# Mutating a minibinder against a DUF1284 protein

The target was a DUF1284 domain-containing protein from Candidatus Methanoperedenaceae.

Target sequence: MIPKLRGHHLICLHFFKGEGYSEEFIKNIYNVLKNQKMKVADGADDICTKCPNLVEGKCASREYSDEDIRAQDTEALRLLELEPGMVVGWQNIAEMLPPILDEWRARFCNECKYSKVCFG

Starting binder sequence: NEEEEEERRADIAADLFSIFIRIVFRTYGPDSDKGRFKWRVFRRYMHEAGSPQDFVNLMLSSFKKKFGDEEAVAELKKAFEEYLEEVEKEN

Backbone model:
């Protein structure tokens, strides 16, 4: 079974260091990341299904609206040149990151609470 | 059913894309115009193709027409066809 990942998860989870909302959330991420291929999702994905902030199919955190998160997804997909429904190798995405990572970090990581964990 | 078939086609397309990236990045580098011959092209041909072999044929024809590199085309063709043979053995 090929897990579904939304746009910003396709980038950010390459830098995942085991920080998250709960032990169940973190465990789910590790289980998803055991897979060699990921399906590009539009909206809530297989990570979101274990997220305490998921309400009626939308992510609702205190810092970001669902619209903000979807905008990040859109930019992630634009930078990666992927579209929802595509299946891509996890390692192939890693190979696509170096030329786009500076732009991604400048736009989305400067004020992210996980920035020092991912890049520290 | 249709969802399972669509997912199988997408899974095969991902493997073919992985093969393409490996050969093209090794030969030309990831920032070349050939390395940027891209998933949008793969997606278009995935919709046009009736079979995985038709998809491969469309991809190779388009790559050859745009870049003309006969050695790269031959290497891609060999790798794609070896992959498809393995896929058929699993069926």
């Amino acid at each position: 079974m090929i897990p579904k990942l939304r746009g910003h998860h396709l980038i950010c989870l390459h830098f995942f260091k085991g920080e998250g909302y709960s032990e169940e959330f973190i465990k789910n991420i590790y289980n998803v990341l055991k897979n060699q291929k990921m399906k590009v999702a539009d909206g809530a994905d297989d990570i979101c299904t274990k997220c305490p902030n998921l309400v009626e199919g939308k992510c609702a955190s205190r810092e970001y609206s669902d619209e903000d998160i979807r905008a990040q997804d859109t930019e992630a997909l634009r930078l990666l040149e992927l579209e929802p429904g595509m299946v891509v190798g996890w390692q192939n995405i890693a190979e696509m990151l170096p030329p786009i990572l500076d732009e991604w970090r400048a736009r989305f990581c400067n004020e992210c609470k996980y920035s020092k964990v991912c890049f520290g | 059913n249709e969802e399972e078939e669509e997912e199988r086609r997408a899974d095969i397309a991902a493997d073919l894309f992985s093969i393409f990236i490996r050969i093209v990045f090794r030969t030309y580098g990831p920032d070349s115009d050939k390395g940027r011959f891209k998933w949008r092209v793969f997606r278009r041909y995935m919709h046009e193709a009736g079979s995985p072999q038709d998809f491969v044929n469309l991809m190779l024809s388009s790559f050859k027409k745009k870049f003309g590199d006969e050695e790269a085309v031959a290497e891609l063709k060999k790798a794609f066809e070896e992959y498809l043979e393995e896929v058929e053995k699993e069926n």

Nothing was measured: every structure and every effect on binding was predicted by a model.

## Trial 1: I21M+G35D

Our model estimated that I21M+G35D diminished binding. In the starting binder, Ile21 of helix 1 only grazed the target's Asn92 and Glu95, and the loop residue Gly35 had no stable contact. The variant could not be placed reliably on the target, so contacts offered no explanation. The starting design remained the template, the best design so far.

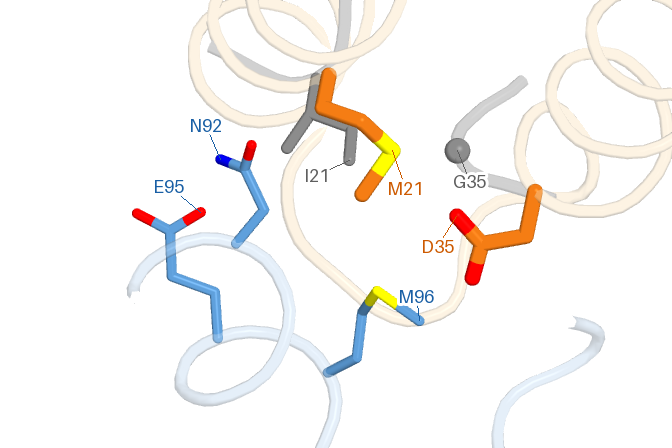
I21M+G35D laid onto the earlier pose near target Asn92, Glu95 and Met96, with old side chains gray, new ones orange and target residues blue. In every panel, a dashed line is a polar contact in that particular model; the text follows the consensus of the predictions, so the two can differ.

## Trial 2: D11S+W39M

Due to D11S+W39M, the predicted interaction was reinforced. On helix 1, Ser11 replaced a salt bridge to the target's Lys37 with a hydrogen bond. On helix 2, Trp39 had rested against target Leu82, whereas Met39 met Glu81. A flexible methionine may have fitted this loop more easily than a rigid ring, though either mutation could have supplied the gain. This variant became the template.

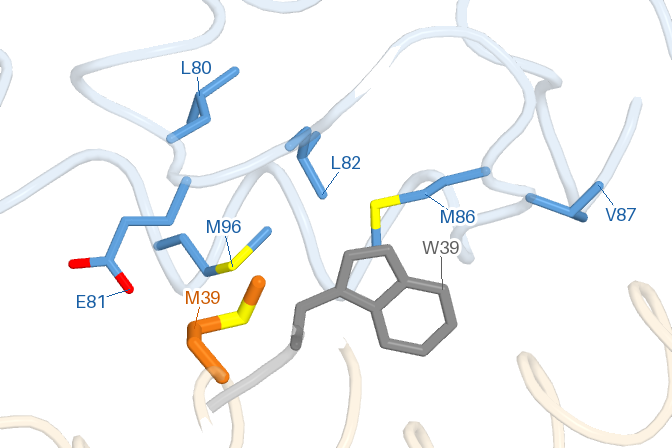
W39M beside target Leu80, Glu81, Leu82, Met86, Val87 and Met96.

## Trial 3: E7I+F25L

For E7I+F25L, the model's verdict was a severely impaired binder. In the template, Glu7 and Phe25 of helix 1 lay against the target's Ile2 and Glu95, respectively. The mutations removed a charge and an aromatic ring, but with no trustworthy pose, the damage could not be traced to either. Both were discarded.

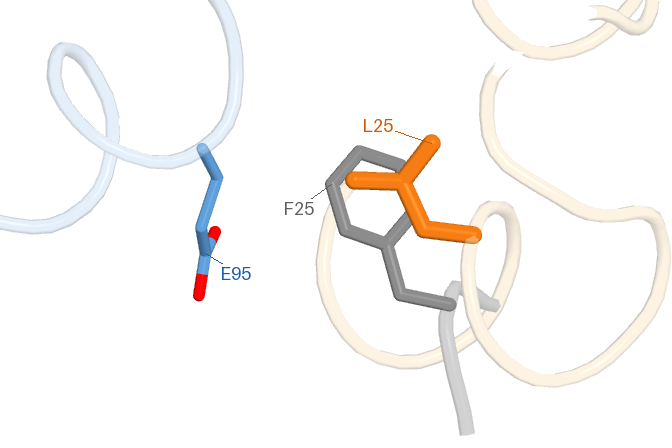
F25L near target Glu95.

## Trial 4: E7V+A14L

Predicted affinity after E7V+A14L was greatly reduced. Binder Glu7 again lost its charge, and leucine replaced Ala14, which sat against the target's Lys37 and Val87. An alanine in direct contact often leaves little room, so crowding was plausible, although the model found no reliable pose to show it. The template stayed.

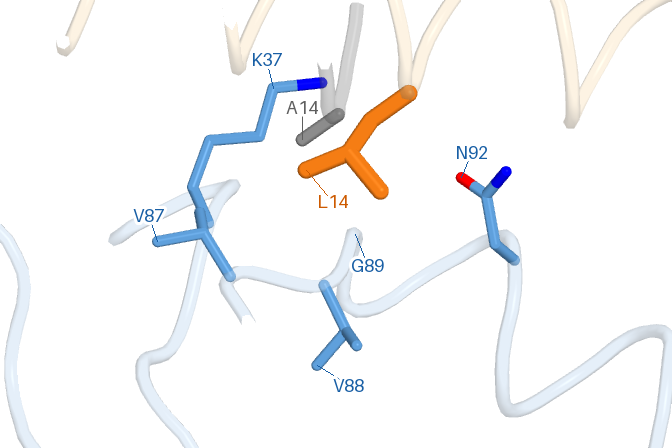
A14L among target Lys37, Val87, Val88, Gly89 and Asn92.

## Trial 5: A10L+F25R

When A10L+F25R was modeled, the complex was stabilized. Leu10 on helix 1 kept alanine's contact with the target's Val87 while offering more nonpolar surface. Arg25 lay against target Glu95 as phenylalanine had, and added a salt bridge. Salt bridges also appeared from binder Glu7 to target Lys39 and from binder Arg40 to target Glu81. Both mutations suited their partners chemically, and both entered the template.

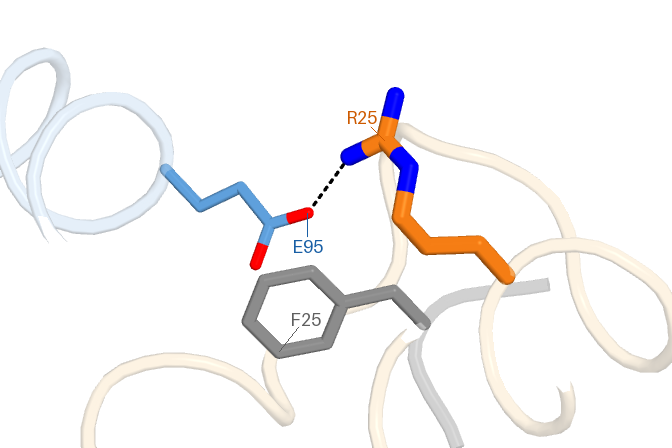
F25R beside target Glu95.

## Trial 6: M39L+F42W

Our model estimated that M39L+F42W weakened binding. In this template, Met39 reached the target's nonpolar Leu82, Val88 and Met96, but Leu39 met only Met86. Phe42, also on helix 2, had touched Met86, whereas Trp42 found no lasting partner. Binder Arg40 and Arg43 also lost hold of target Glu81. Side-chain shape apparently mattered here as well as hydrophobicity. The pair was dropped.

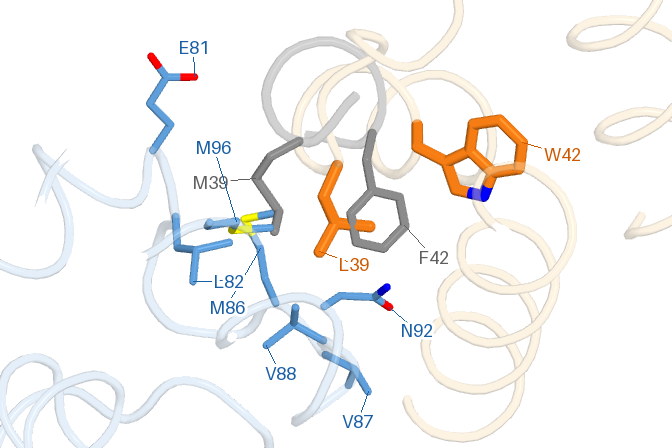
M39L+F42W facing target Glu81, Leu82, Met86, Val87, Val88, Asn92 and Met96.

## Trial 7: E5K+F42D

Due to E5K+F42D, the predicted interaction was badly undermined, and no dependable pose emerged. Binder Glu5 had no consistent target contact, which made the loss of Phe42 the likelier cause. Aspartate would present a charge to the nonpolar side chain of target Met86, where a ring had been. Neither mutation was kept.

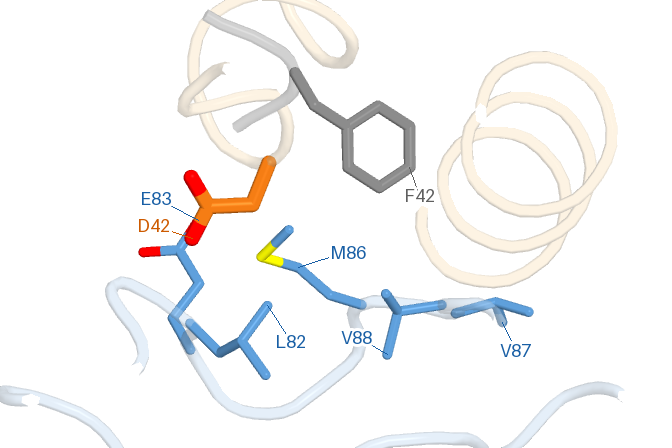
F42D laid onto the earlier pose near target Leu82, Glu83, Met86, Val87 and Val88.

## Trial 8: L10D+F42N

The computed verdict on L10D+F42N was a greatly impaired binder. Leu10 and Phe42 had covered the target's Val87 and Met86, and the variant could not be positioned with confidence. Short polar side chains probably made poor partners for that nonpolar stretch of strand. The template was unchanged.

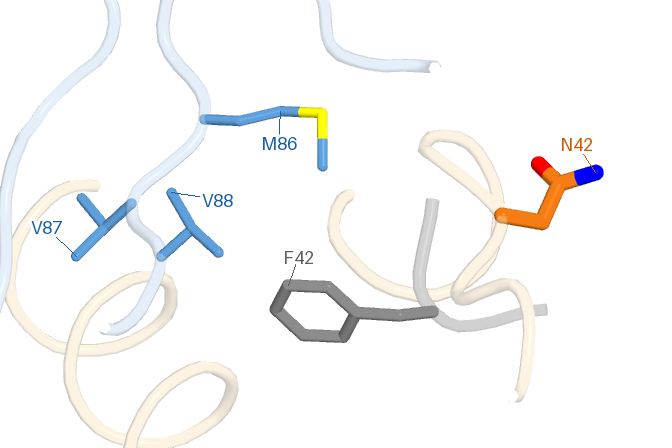
F42N laid onto the earlier pose near target Met86, Val87 and Val88.

## Trial 9: M46Q+H47K

Predicted affinity after M46Q+H47K improved. On helix 2, Met46 had only brushed the target's Met86 and Val87. Gln46 settled against Met86 and hydrogen-bonded to the Val87 backbone, as an amide can at an exposed strand edge. Lys47 turned histidine's hydrogen bond with target Glu83 into a salt bridge. Either could have helped, and both were carried forward.

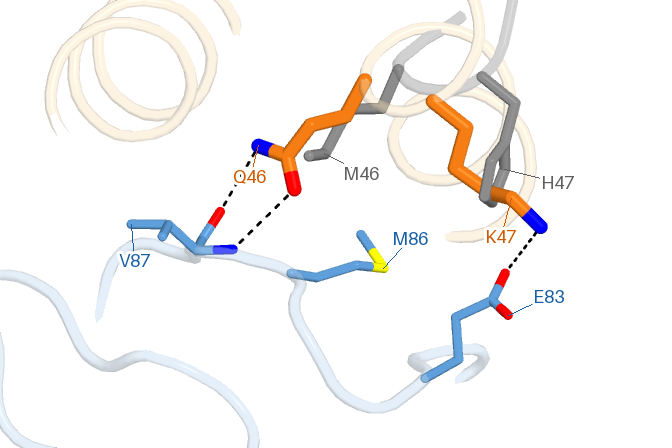
M46Q+H47K beside target Glu83, Met86 and Val87.

## Trial 10: M39W+R43Y

When M39W+R43Y was modeled, the complex was destabilized. The restored Trp39 lost the target's Glu81 but gained Met86 and Asn92. Tyr43 still touched target Glu83 and Met86 but lacked arginine's salt bridge to Glu83, and binder Lys47 lost its bridge too. Broader contact at position 39 apparently could not offset the lost charge pairing, and the variant was set aside.

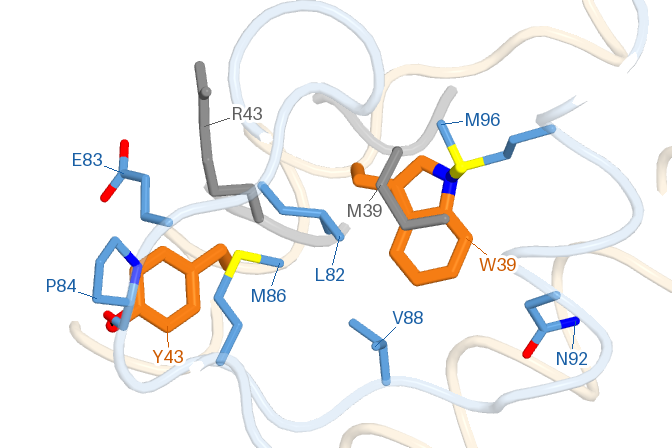
M39W+R43Y facing target Leu82, Glu83, Pro84, Met86, Val88, Asn92 and Met96.

## Trial 11: L10R+R43E

Our model estimated that L10R+R43E diminished binding. Arg10 retained leucine's contact with the target's Val87 and added a hydrogen bond to the Gly85 backbone. Glu43, however, put a negative charge close to target Glu83, where arginine had formed a salt bridge. That repulsion was the more evident liability. The template stood.

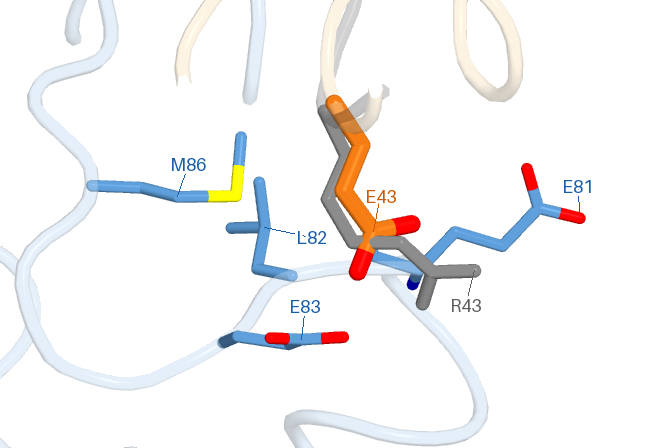
R43E near target Glu81, Leu82, Glu83 and Met86.

## Trial 12: L10F+F17L

With L10F+F17L, the predicted interaction was essentially undisturbed. Phe10 extended leucine's contact from the target's Val87 to Gly85. Further along helix 1, Leu17 only grazed target Asn92, against which phenylalanine had rested. A gain and a loss may have canceled, or both may have mattered little. Neither was adopted.

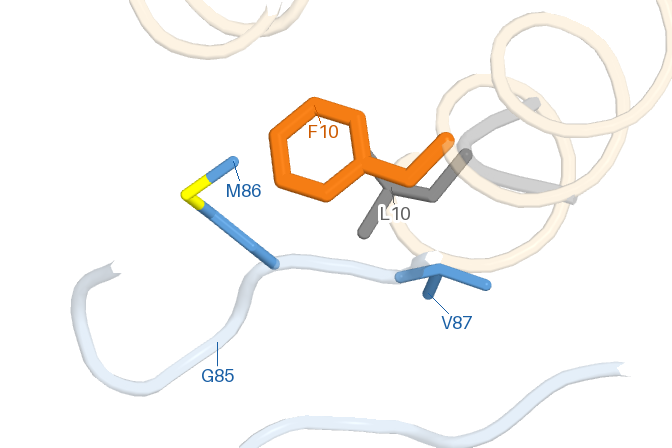
L10F beside target Gly85, Met86 and Val87.

## Trial 13: D15V+Q46F

The model judged D15V+Q46F a far poorer binder and gave it no reliable pose. Valine could not reproduce the salt bridge from binder Asp15 to target Lys37, nor could phenylalanine supply Gln46's hydrogen bond to the target's Val87 backbone. Losing these polar anchors together probably explained the drop. Both mutations were rejected.

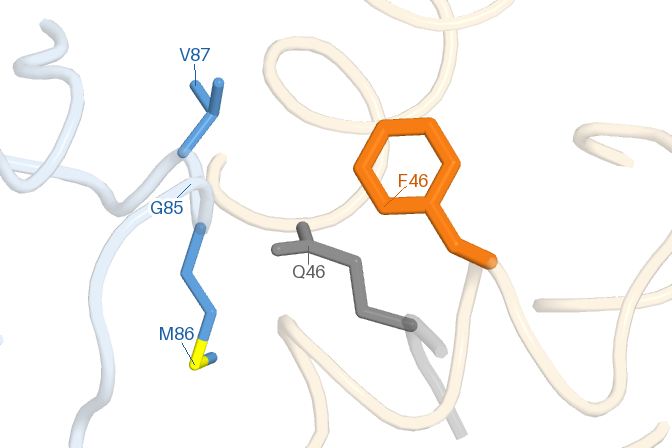
Q46F laid onto the earlier pose near target Gly85, Met86 and Val87.

## Trial 14: F42I+R43E

Predicted affinity after F42I+R43E was sharply reduced. Phe42 had lain against the target's Met86 and Val88, but the shorter, branched Ile42 held neither. Glu43 kept only Met86, giving up target Leu82 and the salt bridge to Glu83. Helix 2 thus seemed to lose both nonpolar fit and charge pairing, and the template was retained.

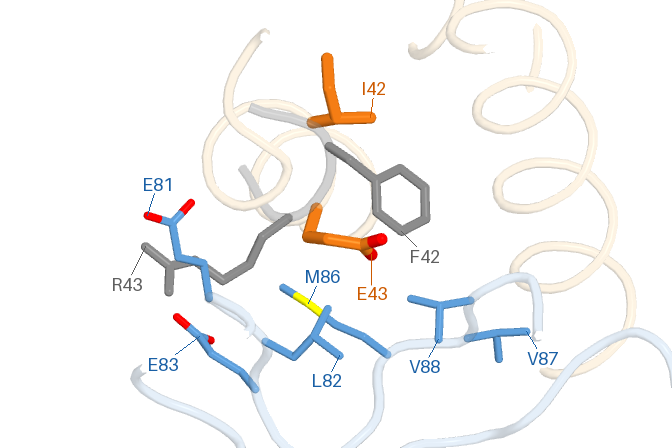
F42I+R43E facing target Glu81, Leu82, Glu83, Met86, Val87 and Val88.

## Trial 15: A14D+M39Y

When A14D+M39Y was modeled, the complex was destabilized. Asp14 formed a salt bridge with the target's Lys37 and hydrogen bonds with Asn92 and the Gly89 backbone, but lost alanine's contact with Val87. Tyr39 kept only Met96 among methionine's target partners, and binder Ser11 lost its hydrogen bond to Lys37. The new polar bonds may not have repaid the lost packing and the cost of taking a charge out of water. The pair was discarded.

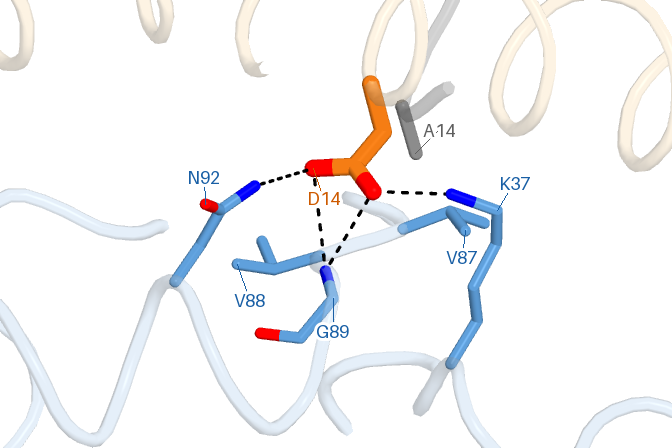
A14D among target Lys37, Val87, Val88, Gly89 and Asn92.

## Trial 16: S18I+Y45A

Our model estimated that S18I+Y45A boosted binding. On helix 1, Ile18 gave up serine's hydrogen bond to the target's Asn92 and merely skimmed Gly89 and Asn92. Position 45 on helix 2 had no persistent contact before or after. Elsewhere, binder Asp15 settled against target Lys37, and binder Arg36 met target Glu81 while nearing the like-charged Arg78. These contacts did not clearly explain the gain. The variant became the template.

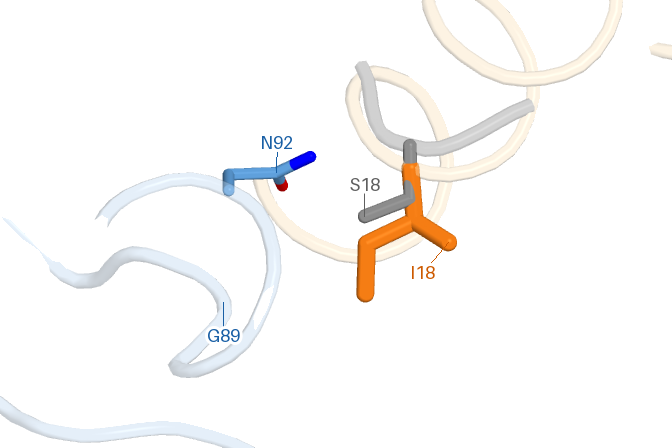
S18I near target Gly89 and Asn92.

## Trial 17: E7N+R40I

With E7N+R40I, the predicted interaction was largely undisturbed. Asn7 lost contact with the target's Ile2 and exchanged the salt bridge to Lys39 for a hydrogen bond. Ile40 still touched target Glu81, without arginine's salt bridge. These particular charge pairs therefore seemed dispensable. The template was kept.

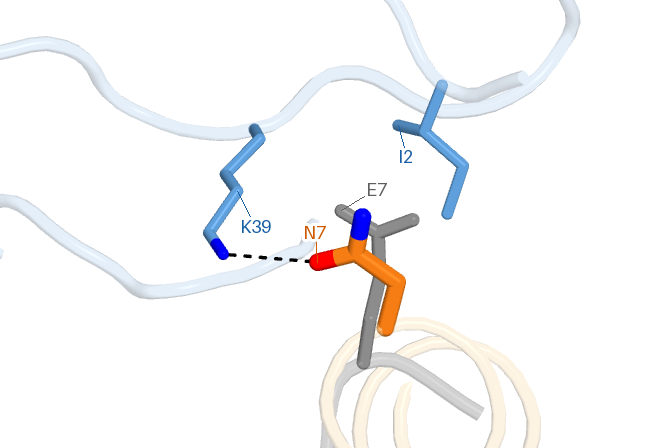
E7N near target Ile2 and Lys39.

## The final design

The best design came from trial 16 and carried A10L+D11S+S18I+F25R+W39M+Y45A+M46Q+H47K. It was predicted to bind far better than the start, with a confidently modeled interface.

Final binder sequence: NEEEEEERRLSIAADLFIIFIRIVRRTYGPDSDKGRFKMRVFRRAQKEAGSPQDFVNLMLSSFKKKFGDEEAVAELKKAFEEYLEEVEKEN

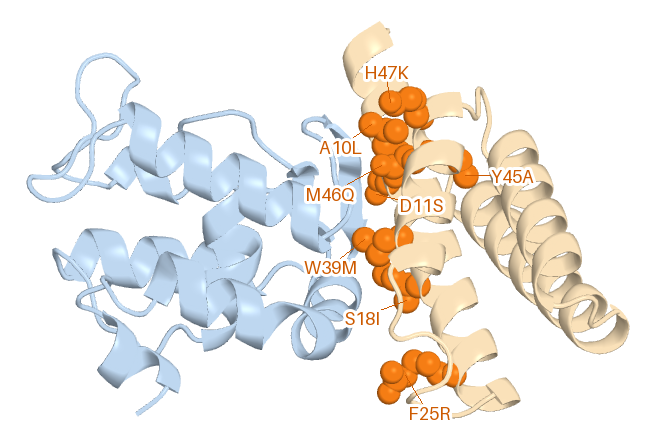
The final complex, with the target pale blue, the binder pale orange and side chains that differ from the start as orange spheres.

## What this target wants from a binder

Mutations always came in pairs, so single-position preferences remained inferences. The predictions favored nonpolar cover for the target's Met86–Val88 strand and nearby Leu82 and Met96: leucine or perhaps phenylalanine at binder position 10, a small alanine at 14, methionine at 39 and phenylalanine at 42. Every variant that replaced Ala14, Met39 or Phe42 fared worse.

Around that core, they favored complementary polar groups. Binder Arg43 and Lys47 paired with the target's acidic Glu81–Glu83 loop, and Gln46 bonded to its Val87 backbone. Binder Ser11 and Asp15 held target Lys37, while Arg25 lay against target Glu95. Position 7 tolerated asparagine, though both variants with a nonpolar residue there fared far worse.

The predictions argued against short polar residues at binder positions 10 and 42, larger ones at 14, an acid at 43, and nonpolar replacements for Asp15 and Gln46 together.